Engineer: The target is a Tol-pal system-associated acyl-CoA thioesterase from Alphaproteobacteria. Its site comprises an exposed strand edge and a neighbouring patch of loops and helices, and the design is an 80-residue minibinder.

Target sequence: MSLPALDDRNFDADRQHWIEVRVYYEDTDFTGMVYHANYLRFFERGRSDCLRDAGVSHQDLLNREDPAAFTLTRVAVDYKRAAKVDDLLQIRTRYLGLDGPRFLFRQACLRDGNLIAEGEITAVMIHADGRPRRPVREMMDTLAAFRWTGADG

Starting binder: MSEFKDVKAKLIGYEDGLLILEINGEERRFRLLRLDVYADGRYVFEVENAETGEKLRFELTKEELEEFIQAVEQQKAEHQ

The predicted pose of the binder on its target:
Amino acid sequence: MSLPALDDRNFDADRQHWIEVRVYYEDTDFTGMVYHANYLRFFERGRSDCLRDAGVSHQDLLNREDPAAFTLTRVAVDYKRAAKVDDLLQIRTRYLGLDGPRFLFRQACLRDGNLIAEGEITAVMIHADGRPRRPVREMMDTLAAFRWTGADG
Amino acid sequence: MSEFKDVKAKLIGYEDGLLILEINGEERRFRLLRLDVYADGRYVFEVENAETGEKLRFELTKEELEEFIQAVEQQKAEHQ
């Protein structure tokens, strides 16, 4: 089973968000193996789509009178298996909540139900000039409804 | 407990899903276990020697990693 049952916003019953990514040669090295750094790009797509599907528009944040954006402060990826050209990957995103100003995510990359890689992501909001800022309140409120329900440890 | 030895390493190759590292002038093959990327541009690698199981940790700058990626992409283009 590649994907669980999803609602019309691509969330499953536990509030995990899912997208699918096909691996192309542009994602791989000479041998057809996905560059390890490209898993970070797959995870970024997952987070961006998760935010958008939850109702958080990057464009709306940028269009504020005081523009805001996300930036990552840390990404950690544990690699279990390699992905190859033509693989269809499922990217699962869990929003874990806030730790002070930090938005916490846990992500997984799966192929046919098997874990390929798992990521721990920490993001903060910044001003247009790159200075850290407090989370935008409507953003916090919007994401709170989509917090993963199994986040106990 | 994971016991990773801190080393200086140069990433010189990538073959069959393994990293080829140069450490003290010697080339060895490693499985990438974990990558930590920090906003200050540090890329911290935790790897396992494919033959011995020895666990090492090393760090590259974003620039060093980008140079390696460019070299690999150039090599692919030369084989068209």

How do they meet?

Analyst: Every structure and binding outcome here comes from computational prediction, not measurement. The binder's third strand pairs with the target's edge: binder L33, L35, V37 and A39 make backbone hydrogen bonds to target Y79, V77, V75 and T73, respectively. Nearby, binder Y14 rests against target M33 and H36, and binder K76 against target F30.

Engineer: The first step combines G17Q and R34K. What happens?

Analyst: Predicted binding is unchanged, so the start remains the running best. In a binder loop, Q17 reaches target M33, A82 and the V34 backbone, where glycine only grazed target H36. On the pairing strand, K34 still touches target D78 but loses arginine's salt bridges to D78 and E120. Gains and losses may cancel.

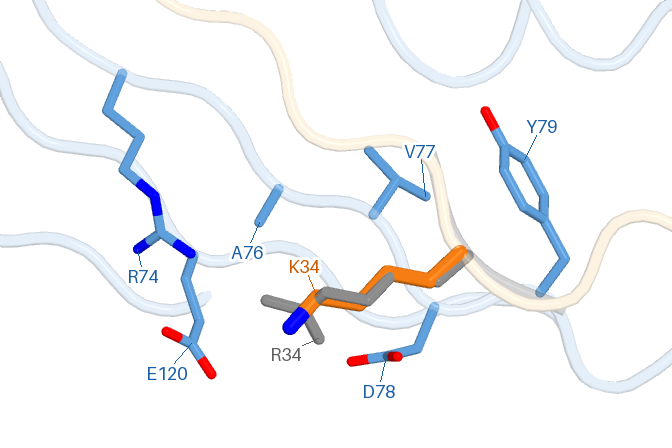
R34K near target R74, D78 and E120, with the old side chain gray, the new one orange and target residues blue. These views use one predicted model apiece and draw its polar contacts as dashes; some don't hold up in repeat predictions, and the text doesn't count them.

Engineer: What about L32V, on the pairing strand?

Analyst: It comes out ahead in the prediction and is kept. Valine sits against target H36 and Y79, as leucine did. Elsewhere, binder Y14, V72 and Q75 gain contacts with target Y35, D29 and F30, while binder R34 loses its bridge to target E120. The shorter, strand-favoring side chain may let the binder settle differently.

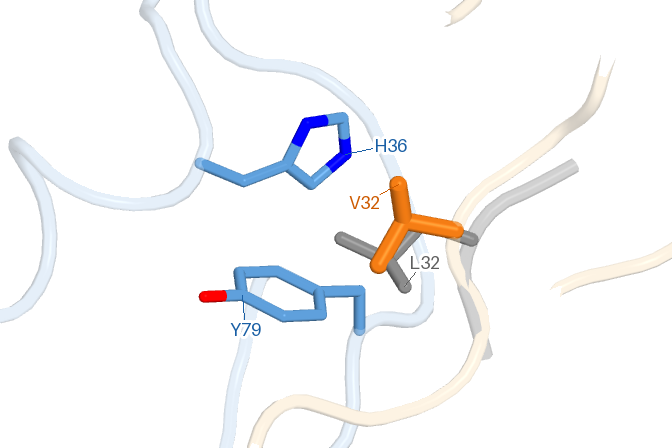
L32V beside target H36 and Y79.

Engineer: And A39R, in the loop after that strand?

Analyst: Predicted binding holds level, so alanine stays. Arginine still touches target T73, but the backbone hydrogen bond is lost, suggesting that this end of the pairing can loosen.

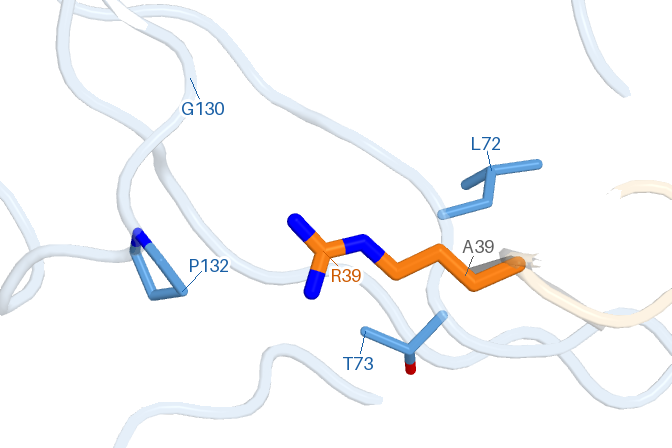
A39R near target L72, T73, G130 and P132.

Engineer: How does L65V fare, in the binder's helix?

Analyst: It ties in the prediction and is dropped. Leucine only brushes target A37 and valine makes no lasting contact, so there seems little to lose.

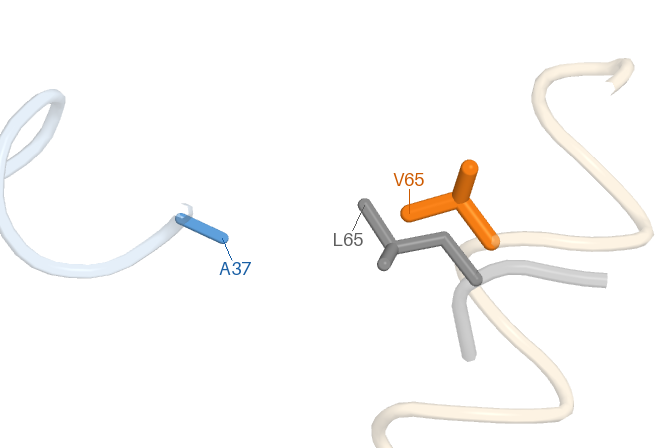
L65V beside target A37.

Engineer: Further along the helix, Q75T?

Analyst: Predicted binding is unchanged, and glutamine stays. Both side chains lie against target F30. Binder H79 loses its contact with that ring, at no evident cost.

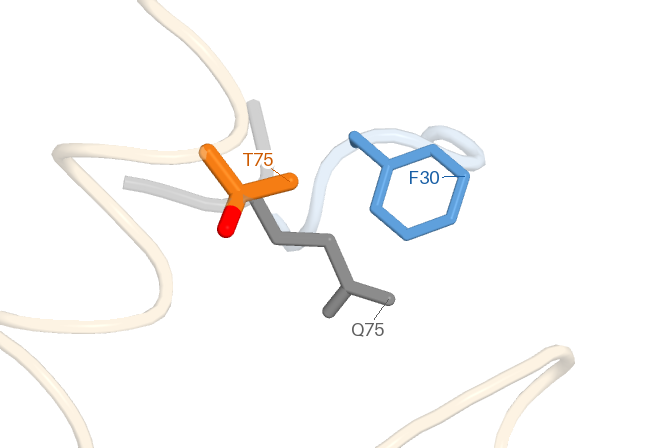
Q75T beside target F30.

Engineer: What do L35R and Q75E do together?

Analyst: They fall far behind in the prediction and are discarded. Before, binder L35 paired with target V77 and leaned on Y79, while binder Q75 met target F30. The variant has no reliable placement, so its contacts cannot be read. Charges beside these aromatic rings may be costly, but this step cannot separate the mutations.

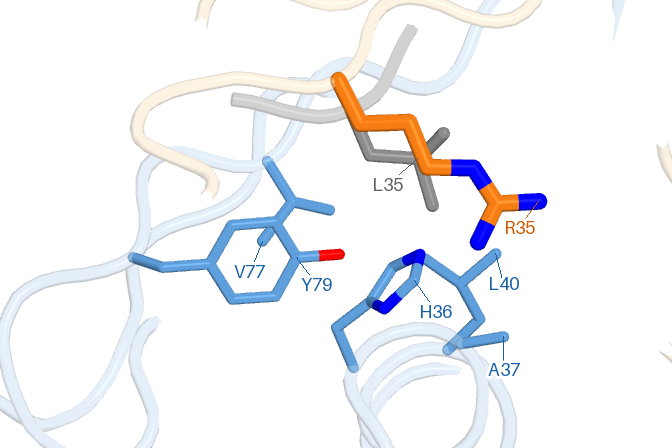
L35R among target H36, A37, L40, V77 and Y79.

Engineer: And L35G alone?

Analyst: Predicted binding is greatly reduced, so leucine stays. Glycine keeps the backbone bond to target V77 but has no side chain to set against target Y79. Lost hydrophobic packing and a more flexible strand probably both contribute.

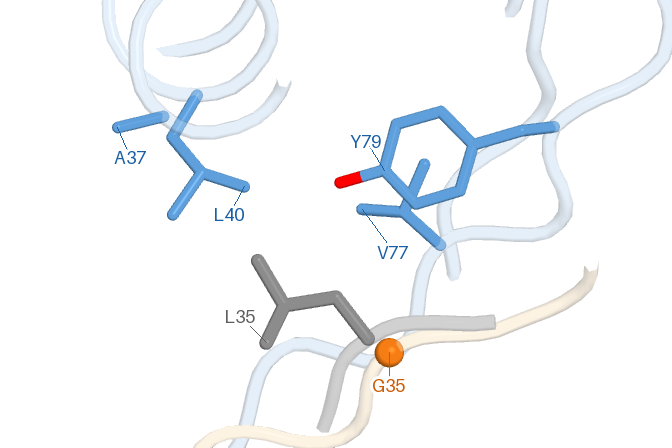
L35G among target A37, L40, V77 and Y79.

Engineer: Back on the helix, E73A with K76Y?

Analyst: The pair comes out behind in the prediction, and neither is kept. Binder E73 only skimmed target E26, and alanine loses that touch. Binder K76 hydrogen-bonded to the backbone of target Y25 and T28 and lay along T28, D29 and F30. Tyrosine retains only the F30 contact, while binder Q75 and H79 lose theirs. Lysine's amine suits backbone carbonyls, so its loss is the likelier cause, though it is not isolated.

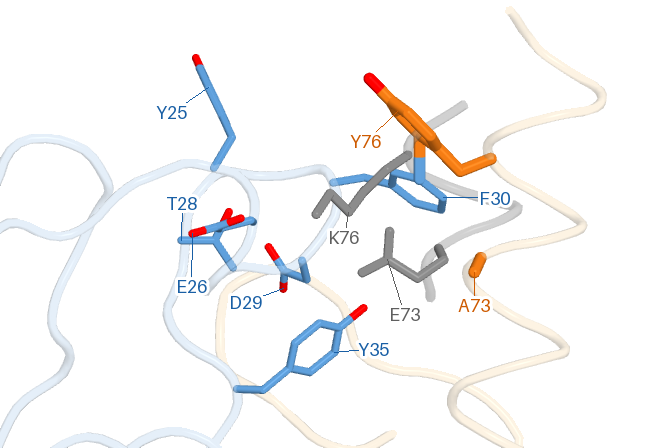
K76Y and E73A near target Y25, E26, T28, D29 and F30.

Engineer: What about F45Y with I69D?

Analyst: Predicted binding is improved, and both join the running best. Neither old residue held a steady target contact. Now Y45, on the binder's fourth strand, touches and hydrogen-bonds to target H36, while D69 on the helix does the same with target Y35. Both target rings carry polar groups that phenylalanine and isoleucine cannot hydrogen-bond to, which may explain the pair's gain.

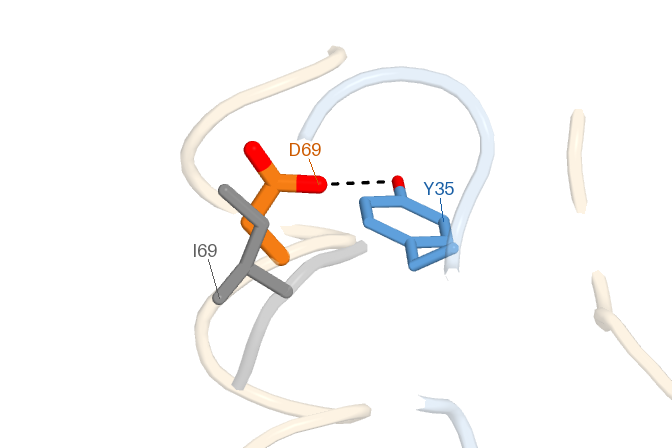
I69D beside target Y35.

Engineer: And L11M, on the first strand?

Analyst: That comes out ahead in the prediction and carries forward. Leucine had no stable contact, and methionine merely grazes target H36, which hardly explains the gain. The effect may be indirect, since binder V32 now meets target H36 and binder V72 meets target Y35.

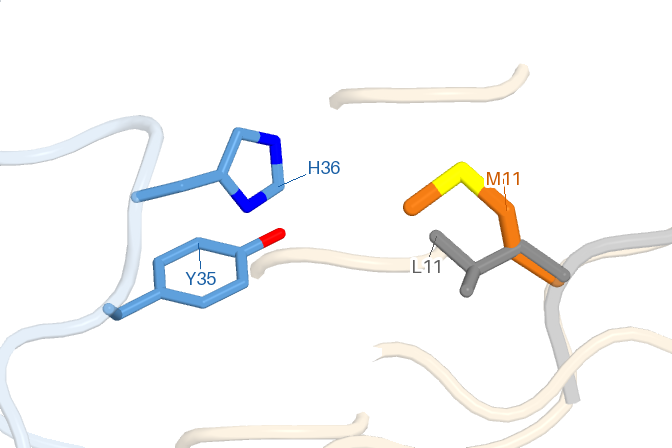
L11M near target Y35 and H36.

Engineer: Returning to position 65, what does L65Q do?

Analyst: It improves predicted binding and is kept. Leucine by now just brushes target Y35, whereas glutamine hydrogen-bonds to it. Valine made no difference earlier, so the benefit plausibly comes from a polar group that reaches the tyrosine.

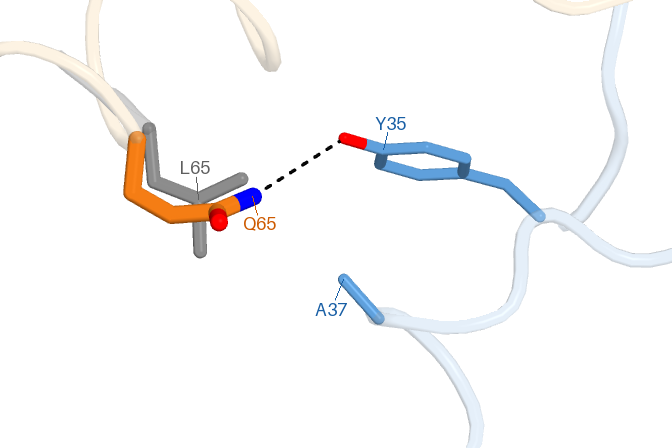
L65Q near target Y35 and A37.

Engineer: How about D16Y, in the loop after the first strand?

Analyst: The prediction is level, so aspartate stays. Both residues bond through their backbone to target D29 and T31, and the ring's added contact with T31 brings no apparent benefit.

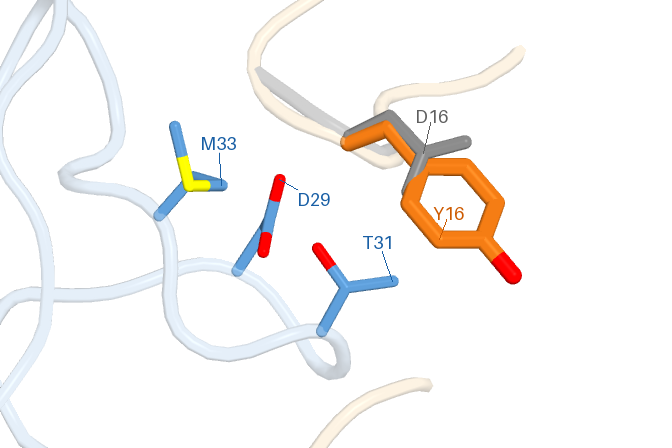
D16Y near target D29, T31 and M33.

Engineer: On the pairing strand, D36L?

Analyst: Predicted binding is unchanged, as is the running best. Leucine keeps the contact with target A76 but gives up the salt bridge to target R74. That bridge may add little, as is common for charge pairs exposed to water.

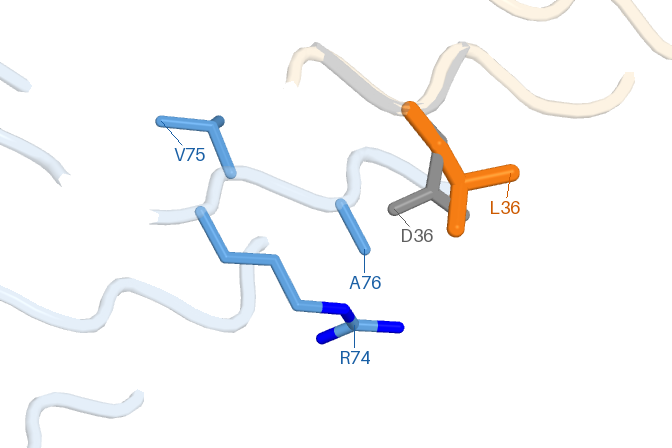
D36L beside target R74, V75 and A76.

Engineer: What happens with E73K?

Analyst: It draws level in the prediction and is left out. Glutamate's faint contact with target E26 disappears, and lysine finds no steady partner. Tolerance of a charge reversal here supports the suspicion that K76Y caused the earlier setback.

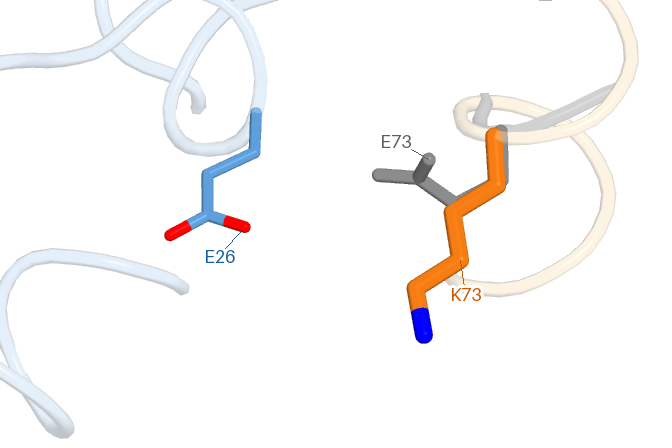
E73K near target E26.

Engineer: And Y45L with H79E?

Analyst: Predicted binding is sharply reduced, and both are discarded. Leucine loses tyrosine's hydrogen bond and packing with target H36, and glutamate loses histidine's contact with target F30. The binder shifts, its Y14, E15 and D16 losing links to target H36, F30 and D29. Losing the H79 contact was harmless with Q75T, which points toward Y45L, though the new charge could also matter.

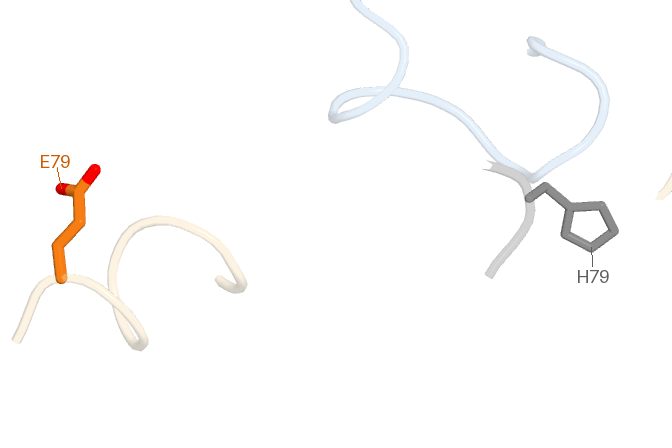
H79E, with the old binder laid onto the new pose and no target residue close enough to draw.

Engineer: What does D16T do?

Analyst: Predicted binding stays about the same, and aspartate remains. Threonine keeps the bonds to target D29 and T31. These use the binder's backbone, which probably explains why aspartate, tyrosine and threonine all serve.

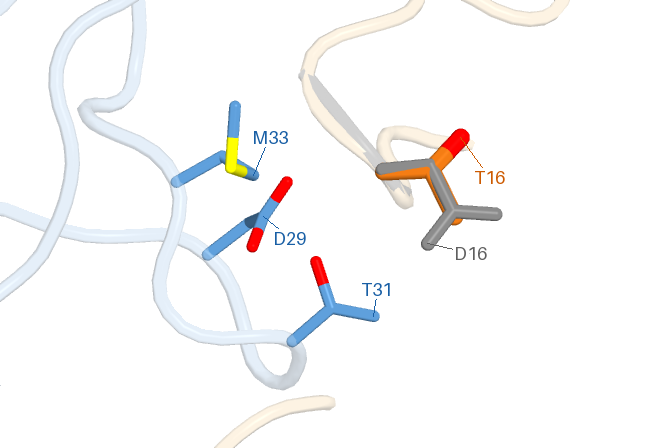
D16T near target D29, T31 and M33.

Engineer: And Y14M, on the first strand?

Analyst: It comes out even in the prediction, so tyrosine stays. Methionine covers the same target residues, D29, Y35 and H36, without the hydrogen bond to the H36 backbone. Filling this space seems to matter more than that bond.

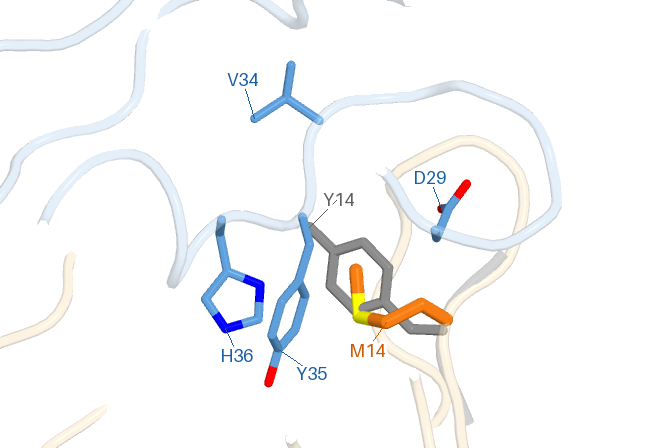
Y14M among target D29, V34, Y35 and H36.

Engineer: Which design is best overall?

Analyst: The one carrying L11M, L32V, F45Y, L65Q and I69D. It comes out far ahead of the start in the prediction, with a confidently modelled interface.

Final binder: MSEFKDVKAKMIGYEDGLLILEINGEERRFRVLRLDVYADGRYVYEVENAETGEKLRFELTKEEQEEFDQAVEQQKAEHQ

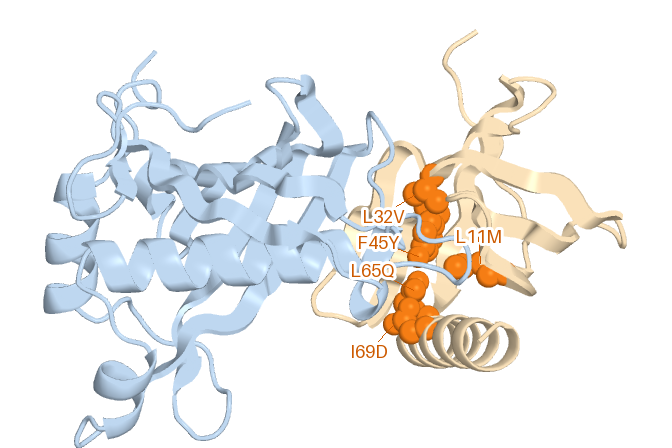
The final complex, with the target pale blue, the binder pale orange and side chains that differ from the start as orange spheres.

Engineer: So what does this target want from a binder?

Analyst: The predictions favor a binder strand paired along target T73 to Y79, with compact valine at binder position 32 and hydrophobic leucine at 35 against target Y79. They also favor hydrogen-bonding partners for the target's polar rings: binder Y45 for target H36, and binder Q65 and D69 for target Y35, although Y45 and D69 share their credit. Lysine suits binder position 76, where it reaches the target backbone from Y25 to T28. Methionine is preferred to leucine at binder position 11, either tyrosine or methionine fills 14, and 16, 36, 39 and 73 look tolerant.

They disfavor glycine at binder position 35. On the less certain evidence of paired mutations, they also argue against placing a charge there or giving up binder Y45 or K76.